Scientist: How does a small binder grip a sheet where exposed aromatic side chains lie among charged and polar ones? The target is a beta-lactamase-inhibitor-like PepSY-like domain-containing protein from Bacteroidota.

Target: MKKTMLALAVMIMLSVSQLYAGEEKVSPKVLNAFHTEFTNAKEVSWTVNPNYYKASFSMSGQIIFAYYSPEGEFMGLSRNLTTMQLPLSLMKGIQKNFSEDYWVSDLFEMSTSEGSSYYITLENADTVTVLKSSGNDSWTVFEKRRKV

Starting minibinder, 93 residues: MVEAERLSDDEIRITVRTGSGVKTVVVPAEDIRDLQFYVFGRLMRGVSPEEVIRDFARQLIERYGFSEEEAEELALYFLRRRFQNERALYEEQ

Predicted structure:
Amino acid sequence: MKKTMLALAVMIMLSVSQLYAGEEKVSPKVLNAFHTEFTNAKEVSWTVNPNYYKASFSMSGQIIFAYYSPEGEFMGLSRNLTTMQLPLSLMKGIQKNFSEDYWVSDLFEMSTSEGSSYYITLENADTVTVLKSSGNDSWTVFEKRRKV
Amino acid sequence: MVEAERLSDDEIRITVRTGSGVKTVVVPAEDIRDLQFYVFGRLMRGVSPEEVIRDFARQLIERYGFSEEEAEELALYFLRRRFQNERALYEEQ
């Protein structure tokens, strides 16, 4: 029985397998906090489960995810980015260290009350490198591994 | 079996018990939060749970020297704890 990994993966999937719900299933505290913070949000959809409330929405043409605890406290937000959306200094830091020998396979911003972090994943045939920046002009290696 | 104890605002003591033994490590709390946020962000955006767990475990091995068995249990513990214990962490401030 191979089984511990499968059972635990199932538990995580159950945590995120909740159906979409209308706003009437979201606690009033979370709805008020969300609408106060994101007054221009468009196309809002909610995921509700015992572990969190997640709002997926559009603002200024960008898809954003905001998360709230079961008690209604804001946990953070994330959004996908293109390299054109990075500040110039961060862009130069990437280009200085990773010229034309890679492609960007992932780029997102994770924001909390303490600030924002950027995570970029750079790949070539042999390696995957994740860099993290806290919004200054430097990147640190968050993970680096070989594919094979 | 995993036990995590906050020693201070800056440090967490992790004890992992597996069939191969017991390991205890003190780690920066900020590192654990950063790892959780990174992999949680990937899970939020549709990366499979299996890949997220594997990635989290890999970083635990690289940063703190856990075995594969230990790191997998830790990754699952911290991902589950992130979803279930945010309130408790807030209230103990």
């Amino acid at each position: 029985m191979k089984k511990t990994m499968l059972a635990l993966a199932v538990m995580i999937m159950l945590s995120v397998s909740q159906l979409y719900a209308g706003e009437e299933k979201v606690s009033p505290k979370v709805l008020n906090a969300f609408h106060t913070e994101f007054t221009n949000a468009k196309e809002v959809s909610w995921t509700v489960n015992p572990n969190y409330y997640k709002a997926s929405f559009s603002m200024s043409g960008q898809i954003i995810f905001a998360y709230y605890s079961p008690e209604g406290e804001f946990m953070g937000l994330s959004r996908n980015l293109t390299t054109m959306q990075l500040p110039l200094s961060l862009m130069k830091g990437i280009q200085k260290n990773f010229s034309e020998d890679y492609w960007v396979s992932d780029l997102f911003e994770m924001s909390t009350s303490e600030g924002s972090s950027y995570y970029i994943t750079l790949e070539n045939a042999d390696t995957v490198t994740v860099l993290k920046s806290s919004g200054n002009d430097s990147w640190t290696v968050f993970e680096k591994r070989r594919k094979v | 079996m995993v036990e995590a104890e906050r020693l201070s605002d800056d440090e967490i003591r992790i004890t992992v018990r597996t069939g191969s033994g017991v390991k205890t490590v003190v780690v920066p709390a900020e590192d654990i939060r950063d790892l959780q946020f990174y992999v949680f962000g990937r899970l939020m955006r549709g990366v499979s749970p299996e890949e997220v767990i594997r990635d989290f475990a890999r970083q635990l091995i690289e940063r703190y020297g856990f075995s594969e068995e230990e790191a997998e249990e830790l990754a699952l513990y911290f991902l589950r704890r992130r979803f279930q214990n945010e309130r408790a962490l807030y209230e103990e401030q």

Colleague: It has to cover greasy surface while giving buried polar groups partners. All the structures and outcomes here are model predictions, untested by experiment.

Scientist: What does Phe37→Glu do in the binder's first helix?

Colleague: Computed binding goes up sharply, making this the template, the best design so far. Phe37 lies against target Met110 and Thr112. Glutamate keeps the Met110 contact and hydrogen-bonds to target Ser117 and Tyr119, whose hydroxyls plausibly suit a carboxylate.

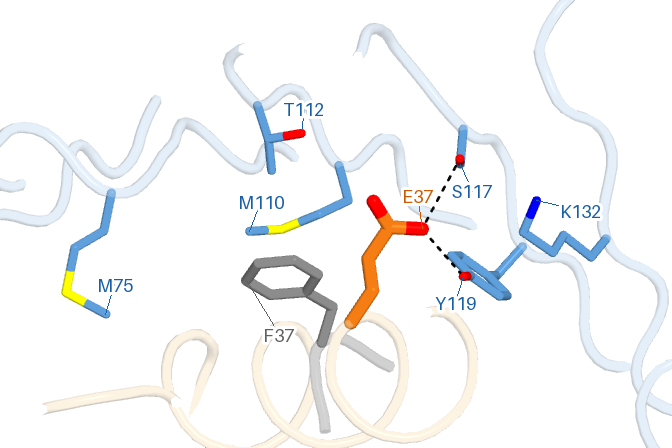
Phe37→Glu near target Met110, Ser117 and Tyr119, with the old side chain gray, the new one orange and target residues blue. Here and below, any dashes link polar atoms that lie close in one sampled model; some don't hold up in repeat predictions, and the text doesn't count them.

Scientist: And Asp34→Glu/Gln59→Phe/Arg63→Leu on that template?

Colleague: The calculation strongly disfavors it. Glu34 keeps the salt bridge to target Lys132, and Phe59 keeps glutamine's neighbors, but Leu63 loses arginine's hydrogen bond to the target's Phe142 backbone. The binder shifts, and no single substitution can be blamed.

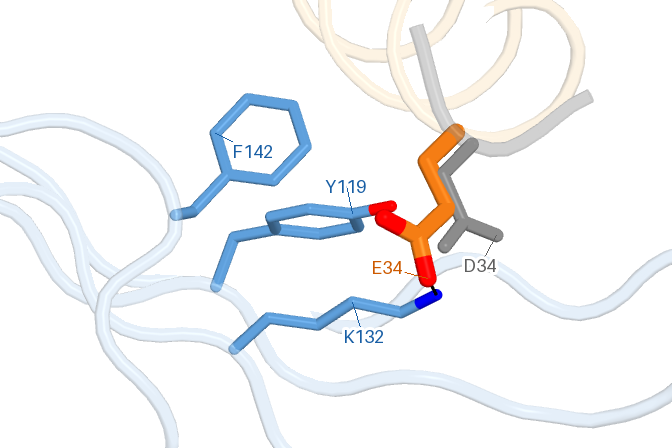
Asp34→Glu with target Tyr119, Lys132 and Phe142.

Scientist: What about Arg33→Gln/Arg45→Ser/Gln59→Tyr?

Colleague: That is predicted to weaken binding greatly. Binder Arg45 lies across target Phe65 and Phe108, hydrogen-bonds to Asn80 and forms a salt bridge with Asp106. Serine manages only a hydrogen bond to Asp106, and the pose moves. Contacts at binder positions 33 and 59 are unchanged, so I suspect the lost arginine at 45.

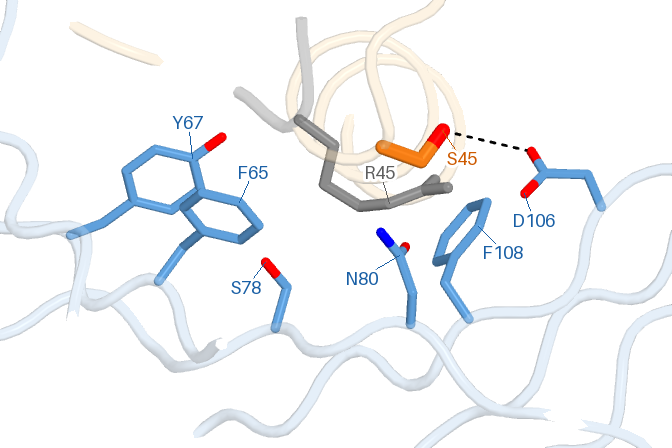
Arg45→Ser with target Phe65, Asn80, Asp106 and Phe108.

Scientist: How does Glu37→Leu/Met44→Phe/Arg45→Phe fare?

Colleague: Computed binding goes down steeply, with no reliable placement of the binder. Binder Met44 had touched target Tyr52 and Tyr67. The new side chains cannot make the polar bonds of Glu37 and Arg45, which may contribute.

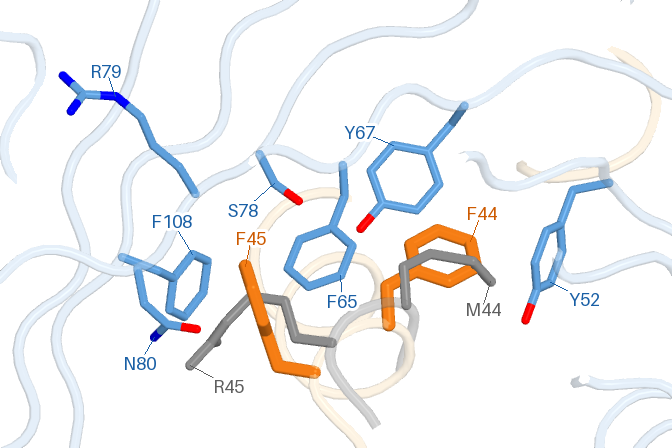
Arg45→Phe and Met44→Phe with target Tyr52, Phe65, Tyr67 and Phe108.

Scientist: Next, Leu35→Arg/Arg42→Leu/Phe83→Leu?

Colleague: This step is favored by the calculation and becomes the template. Arg35 keeps leucine's contact with target Phe142 and adds a hydrogen bond to its backbone. Leu42 still meets target Phe108, while position 83, in the third helix, trades target Asn51 and Tyr52 for Leu14. The credit cannot be divided. Binder Glu37 loses its hydrogen bonds, so they seem dispensable here.

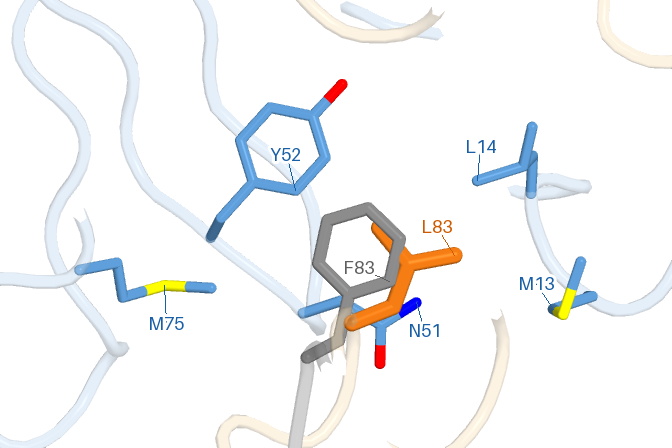
Phe83→Leu with target Leu14, Asn51 and Tyr52.

Scientist: What happens with Tyr38→Leu?

Colleague: It is predicted to weaken binding severely. Tyrosine nestles among target Phe108, Tyr119, Val130 and Phe142, whereas the leucine variant has no dependable pose. That largely aromatic patch probably needs a broad, flat ring.

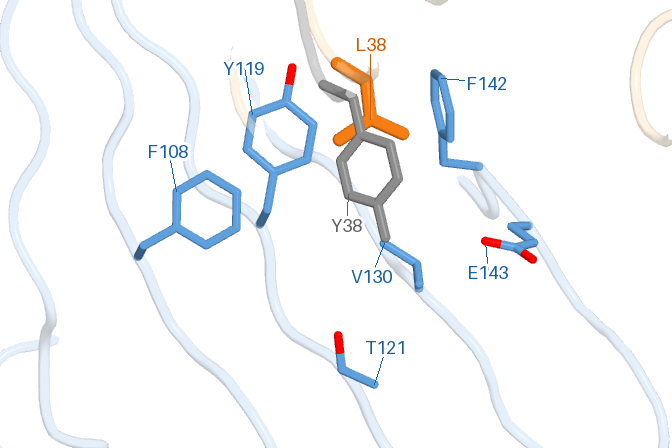
Tyr38→Leu with target Phe108, Tyr119, Val130 and Phe142.

Scientist: And Met44→His?

Colleague: Computed binding goes down a long way. Methionine touches target Tyr52 and Tyr67, with backbone hydrogen bonds to Lys54 and Tyr67. In a shifted pose, histidine bonds to target Asn80 and Asp106, and binder Arg45 loses its bond to Asn80. The polar ring may be competing for the arginine's partners.

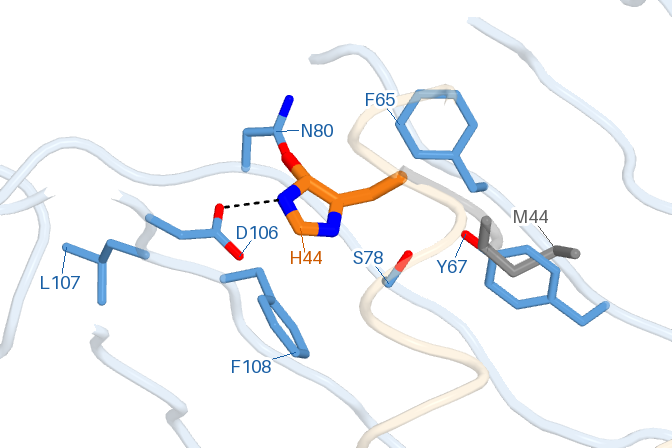
Met44→His with target Tyr67, Asn80 and Asp106, the old binder laid onto the new pose.

Scientist: What of its neighbor, Leu43→Phe?

Colleague: That is predicted to strengthen binding, and it is carried forward as the template. Leucine touches target Leu14, while phenylalanine reaches Val16, Tyr52 and Tyr67, probably fitting well beside the two tyrosine rings. Binder Met44 also gains target Phe65 and Ala66, while leaving Tyr52.

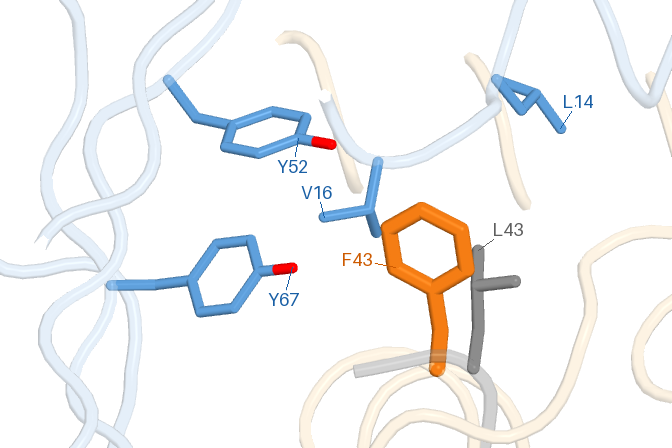
Leu43→Phe with target Leu14, Val16, Tyr52 and Tyr67.

Scientist: Moving to the second helix, Glu50→Tyr?

Colleague: Computed binding stays about level, so the template stands. Glutamate grazes target Ala7, and tyrosine rests against Leu6 and Ala7. Extra contact with this end of the target's helix brings no evident benefit.

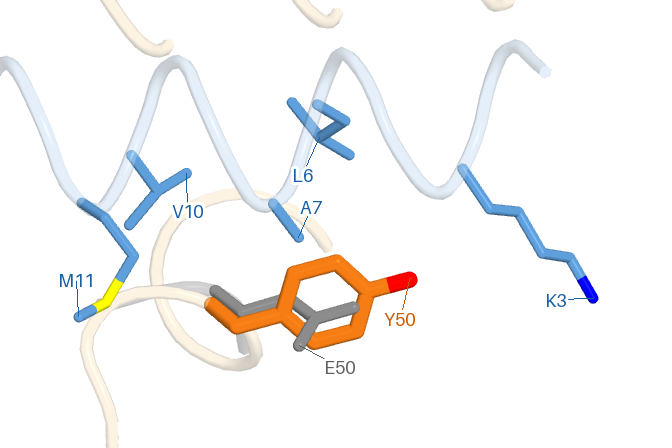
Glu50→Tyr with target Leu6, Ala7 and Val10.

Scientist: How about Phe43→Ile?

Colleague: The calculation disfavors it. Isoleucine only brushes target Lys54 and Tyr67, giving up the ring's close fit with Val16, Tyr52 and Tyr67. Being hydrophobic is apparently not enough without reach.

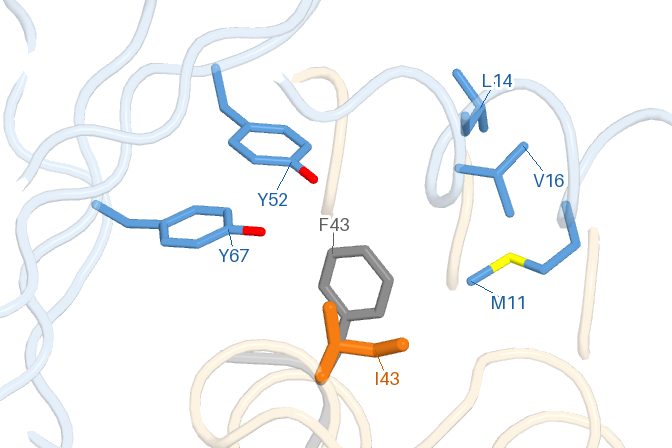
Phe43→Ile with target Val16, Tyr52 and Tyr67.

Scientist: And Arg35→Gln/Phe43→Leu/Arg82→Gln?

Colleague: Computed binding goes down markedly. The binder loses both arginines' hydrogen bonds, to the backbones of target Phe142 and Met75, while Leu43 merely skims target Met13. The pose shifts too. Undoing the favored Phe43 probably contributes, but the losses cannot be separated.

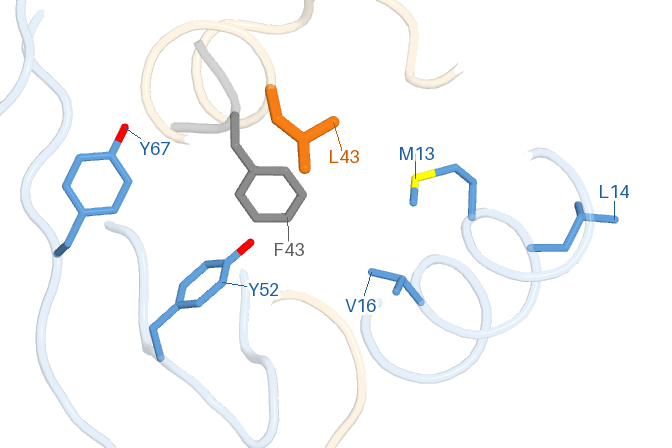
Phe43→Leu with target Met13, Val16, Tyr52 and Tyr67.

Scientist: What does Leu83→Asp do?

Colleague: It is predicted to weaken binding. In this template, leucine has only light contact with target Leu14, Asn51 and Met75, and aspartate has nothing lasting. The binder moves, losing hydrogen bonds from its Met44 backbone and Arg82. Perhaps a charge is unwelcome beside that mostly nonpolar surface.

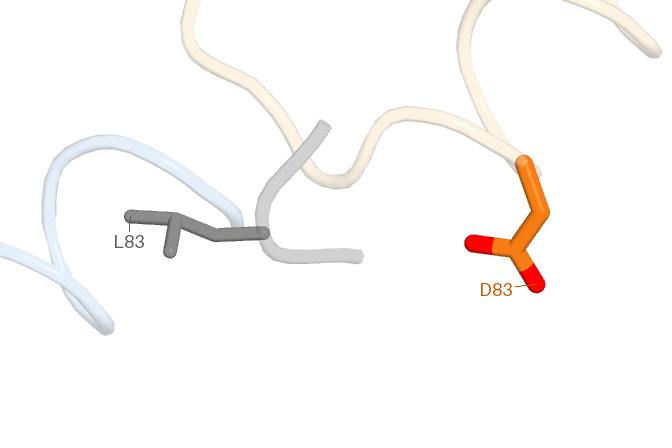
Leu83→Asp, the old binder laid onto the new pose, with no target residue close enough to draw.

Scientist: And Glu68→His, in the third helix?

Colleague: The calculation is essentially indifferent, and the template stays. Neither side chain holds a lasting contact with the target, which fits that result.

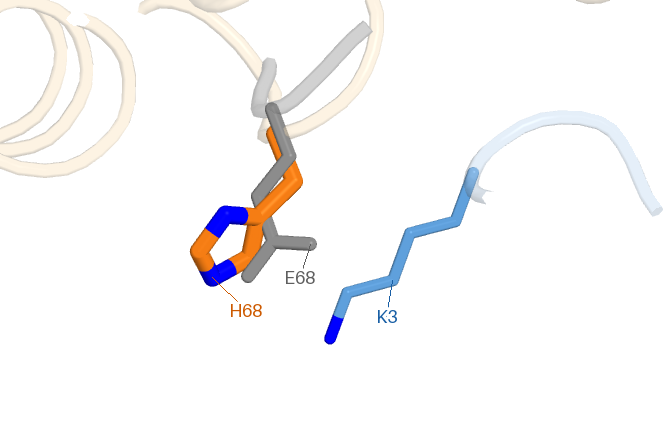
Glu68→His with target Lys3.

Scientist: What comes of Tyr38→Ile/Arg45→Glu/Pro49→Val?

Colleague: It is heavily disfavored by the calculation, and the binder's position becomes uncertain. It removes the ring at 38 and puts a negative charge where arginine paired with target Asp106. Either could be costly, while binder Pro49 had only grazed target Leu14.

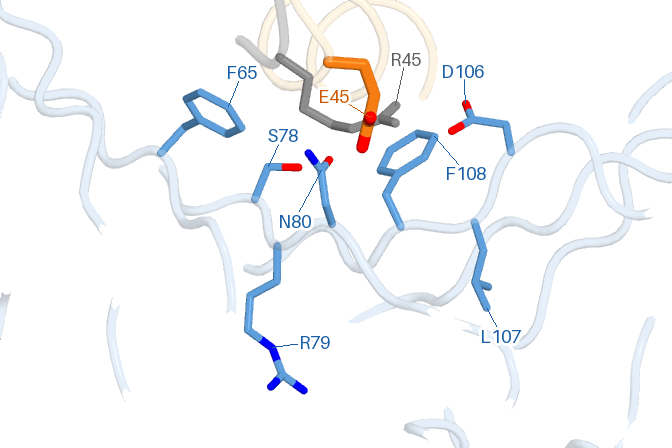
Arg45→Glu with target Asn80, Asp106 and Phe108, the variant laid onto the earlier design's pose.

Scientist: How does Asp55→Lys come out?

Colleague: Computed binding hardly moves, so it is not kept. Aspartate sits near the like charge of target Glu143. Lysine removes that pairing but finds no steady partner, suggesting that the repulsion costs little.

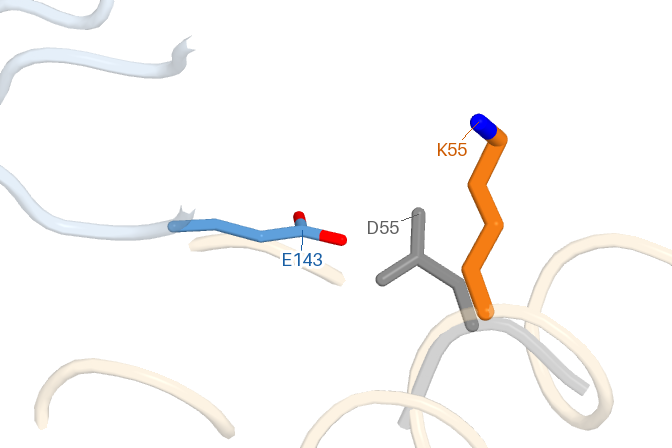
Asp55→Lys with target Glu143.

Scientist: And Leu42→Trp?

Colleague: Predicted binding is much the same, leaving the template in place. Both side chains lean on target Phe108, and the larger ring finds no further partner.

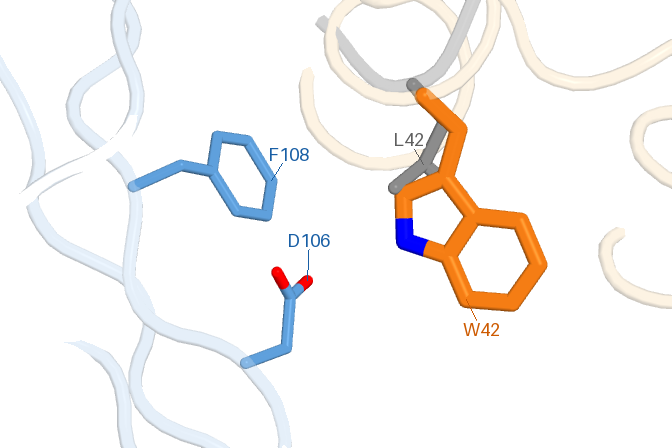
Leu42→Trp with target Asp106 and Phe108.

Scientist: What about Phe43→Val/Met44→Ile/Arg82→Phe?

Colleague: Computed binding goes down. Valine makes only glancing contacts. Ile44 retains target Tyr67 and Ser78 but loses methionine's hold on Phe65, Ala66, Leu77 and Met110. Phe82 gives up the hydrogen bond to the target's Met75 backbone, and the pose shifts. Shorter, branched side chains may underfill the site, though no substitution is isolated.

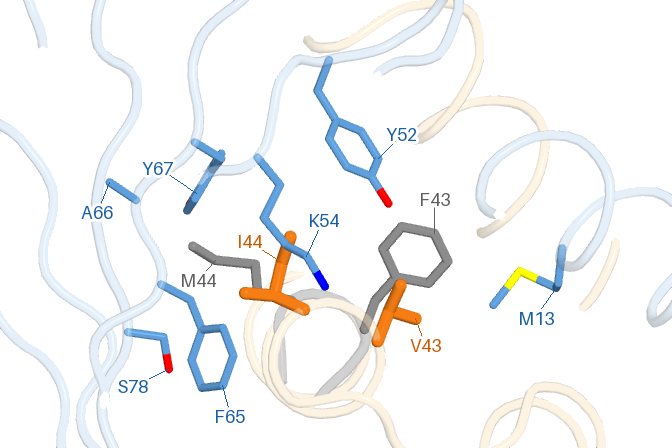
Met44→Ile and Phe43→Val with target Tyr52, Phe65, Tyr67 and Ser78.

Scientist: And Arg33→Thr/Leu42→Phe/Arg45→Gln?

Colleague: This is predicted to weaken binding drastically, leaving no trustworthy pose. Binder Arg33 only skimmed target Glu114, and position 42 tolerated tryptophan. Suspicion therefore falls on Gln45, which cannot form a salt bridge with target Asp106.

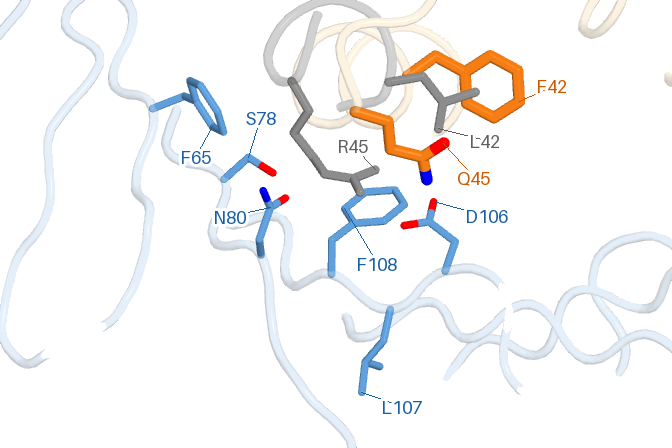
Arg45→Gln and Leu42→Phe with target Asn80, Asp106 and Phe108, the variant laid onto the earlier design's pose.

Scientist: Which design comes out best overall?

Colleague: The one carrying Leu35→Arg/Phe37→Glu/Arg42→Leu/Leu43→Phe/Phe83→Leu. Its computed binding is far above the start's, and its interface is predicted with confidence.

Final binder: MVEAERLSDDEIRITVRTGSGVKTVVVPAEDIRDRQEYVFGLFMRGVSPEEVIRDFARQLIERYGFSEEEAEELALYFLRRRLQNERALYEEQ

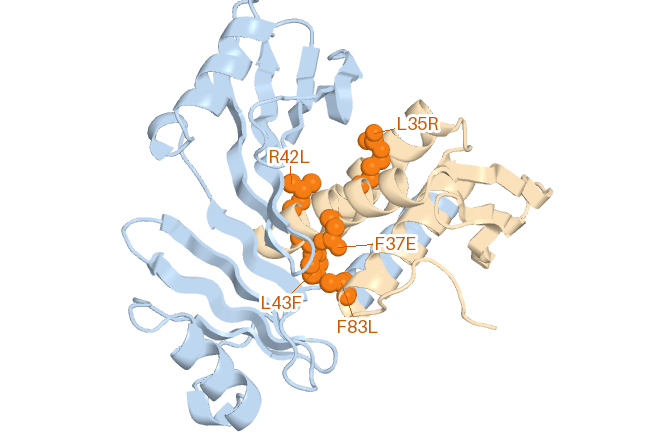
The whole final complex, target pale blue and binder pale orange, with side chains that differ from the start as orange spheres.

Scientist: So what does this target want from a binder?

Colleague: The predictions favor a first helix that lays aromatic rings on the sheet: Tyr38 among target Phe108, Tyr119, Val130 and Phe142, and Phe43 against target Val16, Tyr52 and Tyr67. They favor flexible, nonpolar Met44, and Arg45 spanning target Phe65 and Phe108 to reach Asn80 and Asp106, although that arginine was only replaced alongside other substitutions. Glutamate is preferred to phenylalanine at binder position 37, even though its hydrogen bonds come and go.

Binder Asp34 pairs with target Lys132, and Arg35 and Arg82 bond to the target's backbone, but their separate worth is unresolved. Binder positions 42, 50, 55 and 68 tolerate the single substitutions tried, without gain. On these predictions, avoid smaller aliphatic side chains at 38 and 43, histidine at 44, aspartate at 83 and the loss of arginine at 45.